Side-chain choices in a minibinder for a Phycisphaerae acyl-CoA thioesterase

Target sequence: MTPAPGSDPAPPPEGSTKISGPPALSGTTTLRVRYCECDPMGVAHHSAYAPWLEMGRTELLRTAGVSYARLEAGGTFLVVVLLELTFRRPALYDDVLEIRTGVRPGGRVKIEHTYEVVLGYRDLGSRPGRAAGLAASASPGDILAIGRTVLACVGEDGAVRALPEWLTARGQAAPGTTSPGARHGSR

Starting binder sequence: GPIEKKLIIKFELDPKDGVVLKSVEVEFPDGTKVYADADKDTETKYVKYEKDGNTYTLTIKYTNPIPYVIVNLYLKLNGEDYVYKSKVSLNQ

Predicted structure:
Amino acid sequence: MTPAPGSDPAPPPEGSTKISGPPALSGTTTLRVRYCECDPMGVAHHSAYAPWLEMGRTELLRTAGVSYARLEAGGTFLVVVLLELTFRRPALYDDVLEIRTGVRPGGRVKIEHTYEVVLGYRDLGSRPGRAAGLAASASPGDILAIGRTVLACVGEDGAVRALPEWLTARGQAAPGTTSPGARHGSR
Amino acid sequence: GPIEKKLIIKFELDPKDGVVLKSVEVEFPDGTKVYADADKDTETKYVKYEKDGNTYTLTIKYTNPIPYVIVNLYLKLNGEDYVYKSKVSLNQ
Repeated sequence: MTPAPGSDPAPPPEGSTKISGPPALSGTTTLRVRYCECDPMGVAHHSAYAPWLEMGRTELLRTAGVSYARLEAGGTFLVVVLLELTFRRPALYDDVLEIRTGVRPGGRVKIEHTYEVVLGYRDLGSRPGRAAGLAASASPGDILAIGRTVLACVGEDGAVRALPEWLTARGQAAPGTTSPGARHGSR
Repeated sequence: GPIEKKLIIKFELDPKDGVVLKSVEVEFPDGTKVYADADKDTETKYVKYEKDGNTYTLTIKYTNPIPYVIVNLYLKLNGEDYVYKSKVSLNQ
């Protein structure tokens, strides 16, 4: 089995996936809506959005050089305890989406992310079915949906535990104050 | 104890766009169904539906893993009946 992001022909540049500072507070993941994610009219199922949000928050965590798989190997599990999605306009088959993910300040045991599902590109060519009254409903740059997740930190036994220190520092302050958080004293 | 989880789905549907929600149905994997008329708040042990202006909110609560729910939106799109059916995965 080839790891999806780690199977590139060349390794990432030095420092691109290494821990060199605290995680970024926001980031953008680009994706294209797949046929398997859509109903027969070419409208993305609501089921597609949770995986898209997961991609966003997982890649944001990776900016600190830590994969979610690595967190689990160390005994730290993040369980989604709230998923909120606000649908404004449909995403359609073959749309290019930008998933803009942010981290909000959080407590000791929970981490909160916010998301904007933004239309990056839509082909408006004449296409039966997919163009059935929906294609003109949005333009590039429009927010198609807004998301919010709250994840609780638990151990292998499922009991609530405090977040690793560097994750709490990630959510404590406005941008720019989290850079030294990986090494500042824990509470 | 088991961690309580919540799925909140909101729809912002403006009638000026030709979209009118008529009803919502939530189906659980065990076959249980909860139906709500779009114009009436509905609340059961596991499902709450409410309308505020053009915002329609569906709240689903659960504690043990369920792999999905099915959400059916029964709506009029430019006067024609349309059913938007979606299986919402609840895995991480």

The target is an acyl-CoA thioesterase from Phycisphaerae, and the binder is a 92-residue minibinder. Strand 1 of the binder pairs through backbone hydrogen bonds with the target strand running from Val81 to Phe87. Binder strand 7 lies against a neighbouring patch formed by target Asp39, Met41 and Val43 to Ser47. The structures and binding effects described here may be plausible, but they are all computed rather than measured.

Each variant is compared with the baseline, meaning the best design so far.

Binder Val88, on strand 7, only grazes target Ser47. What happens with the larger, aromatic side chain of V88F?

Result: The modelled interaction gets much stronger, and V88F joins the baseline. Phe88 rests against target His46 and Ser47, while binder Ser86 stops packing against His46. The ring probably covers surface that valine is too short to reach.

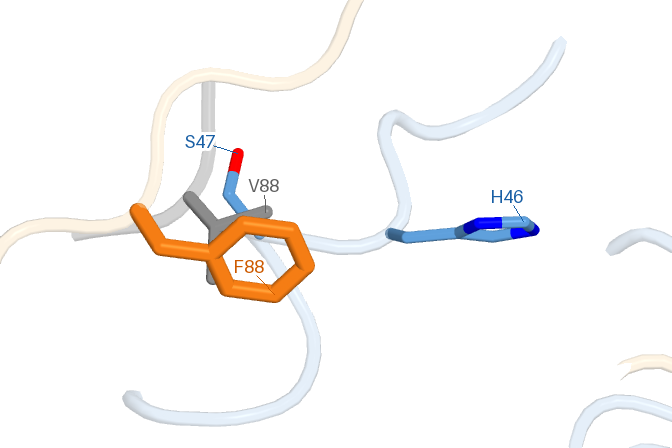
V88F beside target His46 and Ser47, with the old side chain in gray, the new one in orange and target residues in blue. The close-ups each come from a single predicted structure, whose polar contacts are dashed; only those that persist from model to model count as bonds in the text.

Binder Ile8, on strand 1, lies against target Leu82 and Glu84 and forms backbone hydrogen bonds with Leu83 and Leu85. How does the same ring fare here, as I8F?

Result: This variant ranks far lower. Phe8 keeps the same partners, but the binder shifts, and its Lys5 and Lys6 lose their packing against target Val81 and Leu82, respectively. The ring seems too bulky to fit without displacing the strand.

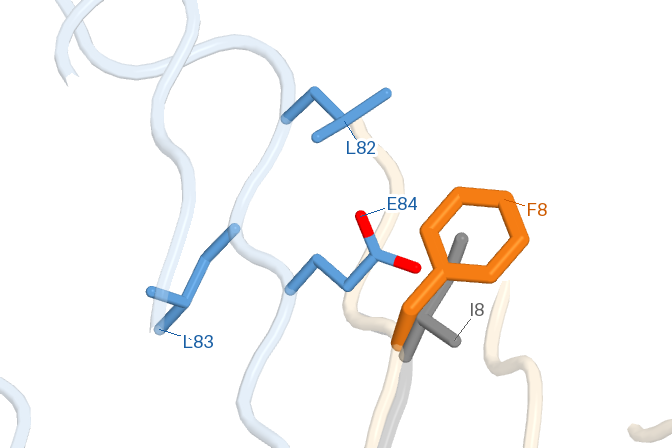
I8F with target Leu82, Leu83 and Glu84.

On strand 7, binder Lys87 hydrogen bonds to target Ser47 through its backbone. What does K87Y do?

Result: The ranking hardly moves, so Lys87 stays. Tyr87 loses the hydrogen bond and only brushes Ser47, while binder Ser86 and Leu90 gain contact with target His46 and Leu83, respectively. These small changes may offset one another.

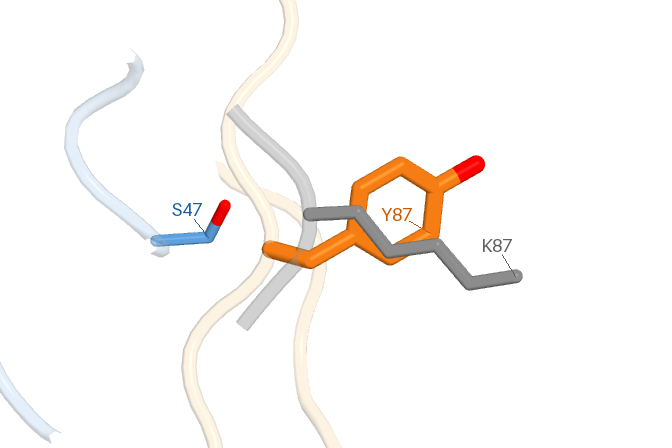
K87Y next to target Ser47.

Binder Ile9, on strand 1, touches target Phe87. What follows from trimming it by one carbon, with I9V?

Result: The predicted effect is neutral, and the baseline keeps Ile9. Valine still reaches Phe87, and binder Ile3 picks up a contact with target Val160. Both side chains are branched, nonpolar and suited to strands, which may make them interchangeable here.

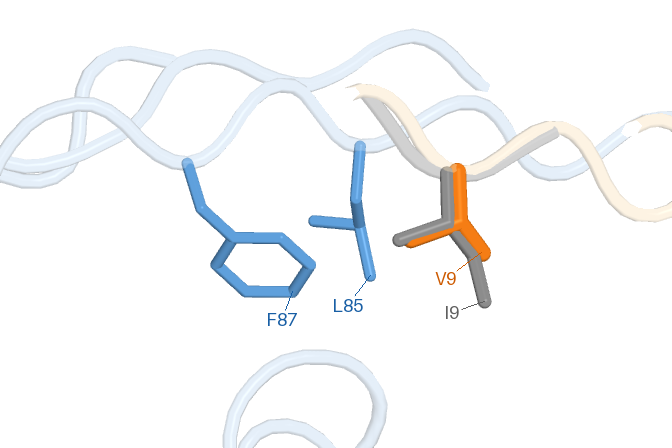
I9V with target Leu85 and Phe87.

Binder Ile8 touches one nonpolar target side chain, Leu82, and one charged one, Glu84. How does the polar substitution I8N compare?

Result: It comes out behind in the prediction. Asn8 keeps the backbone pairing and adds a hydrogen bond to Glu84, but no longer touches Leu82. A hydrogen bond that competes with water may be poor compensation for a nonpolar side chain, and asparagine is also less suited to strands.

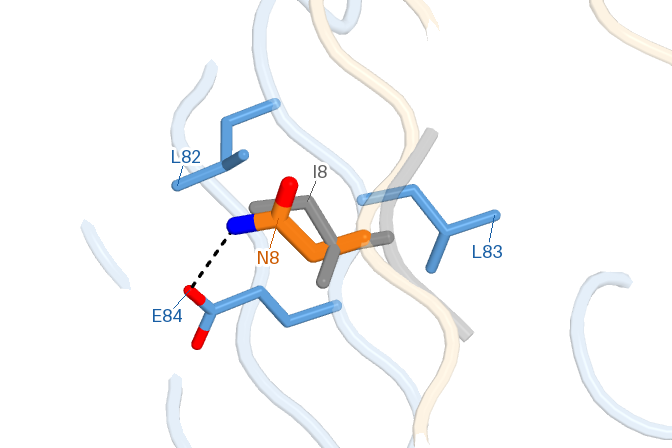
I8N alongside target Leu82, Leu83 and Glu84.

What if the branched Ile8, over that same pair of target residues, gives way to a flexible nonpolar chain in I8M?

Result: The variant ranks about level, and Ile8 remains. Met8 holds the backbone bonds and the Glu84 contact but loses Leu82, as asparagine does. That loss alone therefore cannot explain I8N, and the position more likely prefers a nonpolar, strand-compatible residue of moderate bulk.

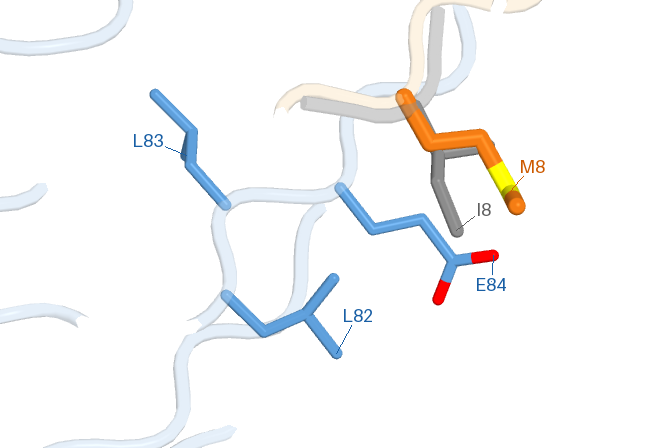
I8M with target Leu82, Leu83 and Glu84.

Back on strand 7, binder Phe88 covers target His46 and Ser47. What is the effect of F88M?

Result: By the model, this variant is less likely to bind. Met88 touches both residues, so the list of partners does not explain the drop. A flat, rigid ring may fit against histidine better than a flexible chain does.

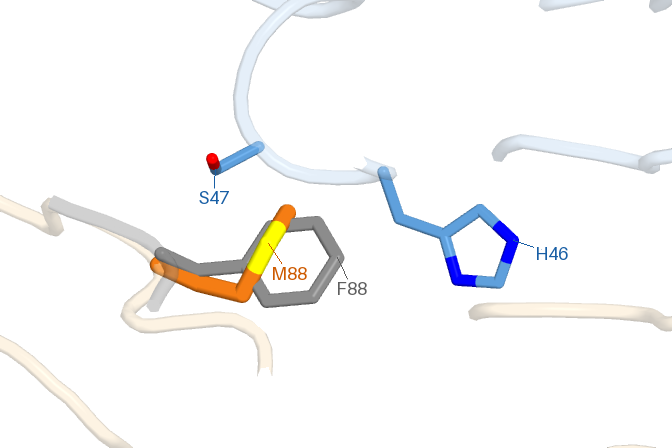
F88M beside target His46 and Ser47.

Leucine offers that same target pair a branched nonpolar surface. Where does F88L rank against phenylalanine?

Result: It ranks lower, and Phe88 is retained. Leu88 also reaches His46 and Ser47, and binder Ser86 regains its packing against His46. With valine, methionine and leucine all behind, the size or aromatic shape of phenylalanine appears to matter.

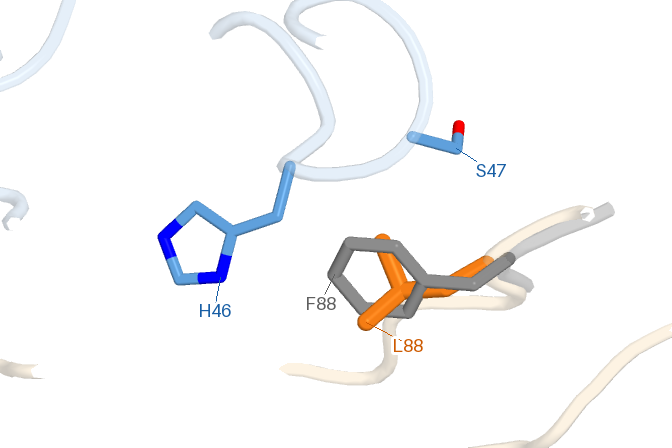
F88L beside target His46 and Ser47.

Binder Tyr82, on strand 7, hydrogen bonds to target Asp39 and leans on Met41. What happens when Y82F removes its hydroxyl?

Result: The prediction is essentially unchanged, and Tyr82 stays. Phe82 makes no consistent contact with the target, which suggests that the tyrosine's contacts contribute little in this baseline.

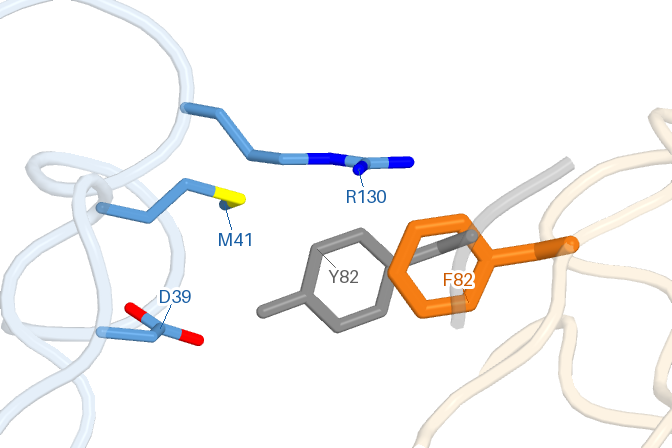
Y82F with target Asp39, Met41 and Arg130.

Binder Phe11, on strand 1, touches both target His46 and Phe87. How does the smaller side chain of F11L fare?

Result: It comes out far ahead in the prediction, and Leu11 is carried forward with Phe88. Leucine keeps the Phe87 contact and gives up His46. Contacts alone do not account for the gain, but the old ring may crowd His46, which strand 7 also presses against.

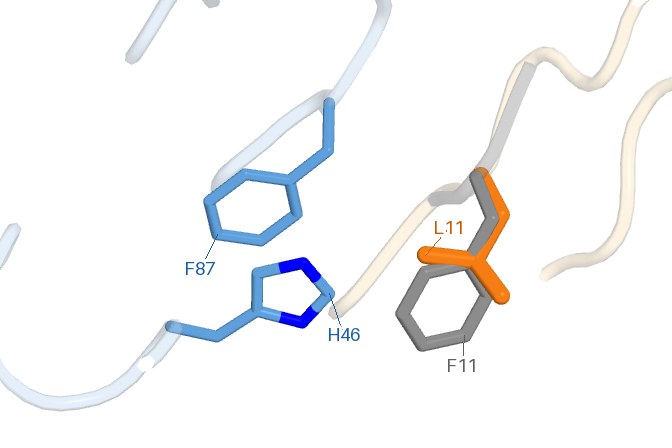
F11L with target His46 and Phe87.

Earlier in strand 1, binder Leu7 sits against target Leu83. What does L7Y bring?

Result: The predicted effect is strongly negative. Tyr7 still touches Leu83, but binder Lys5 loses contact with target Val81. A longer ring with a polar tip probably fits poorly in a space that suits leucine.

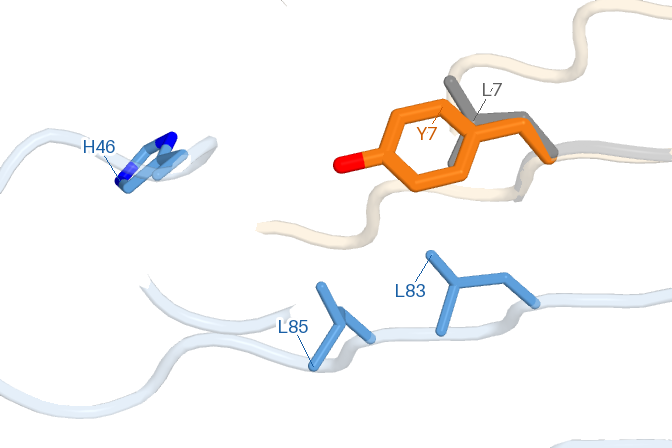
L7Y among target His46, Leu83 and Leu85.

The substitution L7P puts a compact, cyclic residue in place of the leucine that meets target Leu83. How does it compare?

Result: The variant ranks far lower, leaving Leu7 in place. The binder cannot be reliably positioned on the target, so there are no new contacts to read. Proline lacks a backbone NH and restricts backbone angles, so it likely distorts the pairing strand.

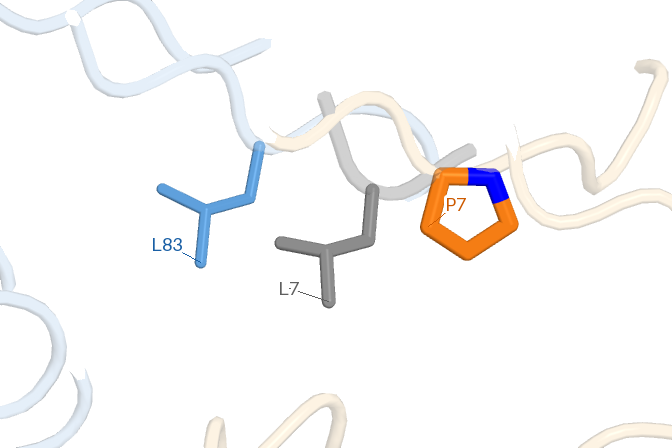
L7P, laid onto the baseline's pose, beside target Leu83.

In the current baseline, binder Tyr84 on strand 7 touches target Val43, His45 and His46 and hydrogen bonds to the backbone of Ala44 and His46. What comes of Y84H?

Result: The modelled interaction gets stronger, and His84 enters the baseline. It keeps the His45 and His46 contacts, including the hydrogen bond, and lets go of Val43 and Ala44. Elsewhere, binder Asp14 gains a salt bridge to target Arg89, binder Tyr82 packs against target Asp39, and binder Ser86 against target His46. The smaller ring may let the surrounding interface settle closer.

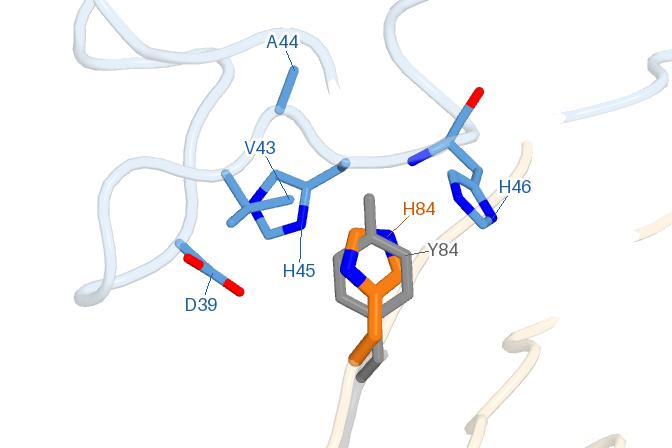
Y84H with target Asp39, Val43, Ala44, His45 and His46.

Binder Glu12, on strand 1, lies against target Thr86 and Arg88, forms a salt bridge with that arginine, and pairs with the backbone of Phe87. Does shortening it through E12D matter?

Result: The two designs rank about equally, and Glu12 is kept. Asp12 retains the salt bridge and backbone bond but loses the packing, and binder Ser86 no longer packs against target His46. The extra length appears dispensable.

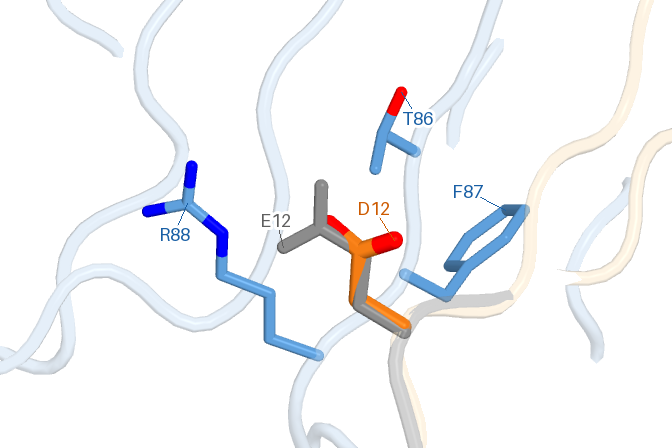
E12D with target Thr86, Phe87 and Arg88.

On the same strand, binder Lys10 forms a salt bridge with target Glu84, touches Thr86, and pairs with the backbone of Leu85 and Phe87. What does K10R change?

Result: Predicted binding stays about the same, so Lys10 remains. Arg10 keeps all those contacts and adds a hydrogen bond to Thr86, while binder Ile9 reaches target Leu85. Either positive side chain seems to serve, and the added contacts bring no clear benefit.

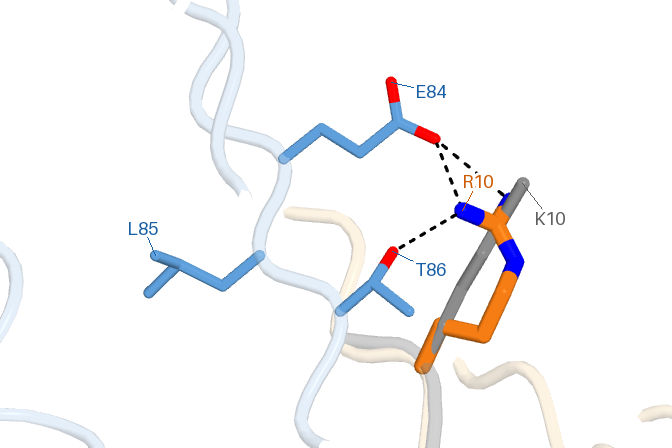
K10R with target Glu84, Leu85 and Thr86.

Binder His84 rests against target His45 and His46 and bonds to the latter's backbone. How does the long, charged side chain of H84R do?

Result: It comes out neither ahead nor behind in the prediction, and His84 stays. Arg84 hydrogen bonds to target His46 and the Ala44 backbone, and packs against His46 but no longer His45. Binder Ser86 trades its His46 packing for a bond to the backbone of target Ser47. One set of polar contacts may be standing in for another.

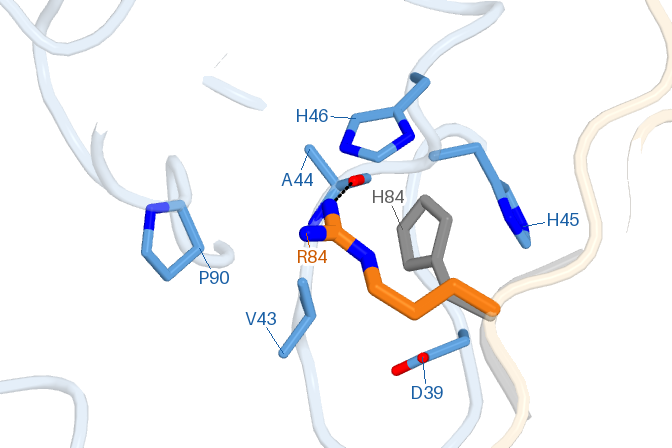
H84R with target Asp39, Val43, Ala44, His45, His46 and Pro90.

The best design overall carries F11L, Y84H and V88F. It ranks far higher than the start, and its interface is predicted with confidence.

Final binder sequence: GPIEKKLIIKLELDPKDGVVLKSVEVEFPDGTKVYADADKDTETKYVKYEKDGNTYTLTIKYTNPIPYVIVNLYLKLNGEDYVHKSKFSLNQ

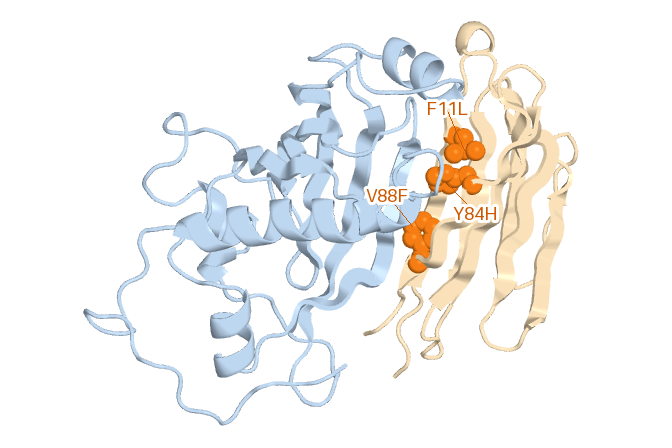
The whole final complex, with the target in pale blue, the binder in pale orange and the side chains that differ from the start as orange spheres.

Against this target, the predictions favor a binder strand that pairs with target Val81 to Phe87 through the backbone of binder positions 6, 8, 10 and 12. Along it they favor medium-sized nonpolar side chains: leucine at 7 and 11, isoleucine or methionine at 8, and isoleucine or valine at 9. Lysine or arginine at 10 complements target Glu84, and glutamate or aspartate at 12 complements target Arg88, although no variant tests removing those charges.

Around target His45 to Ser47, the predictions favor phenylalanine at binder position 88 and histidine at 84, where arginine does about as well. Binder positions 82 and 87 tolerate the substitutions tried. The choices to avoid, by the model, are tyrosine or proline at 7, phenylalanine or asparagine at 8, phenylalanine at 11, tyrosine at 84, and smaller nonaromatic side chains at 88.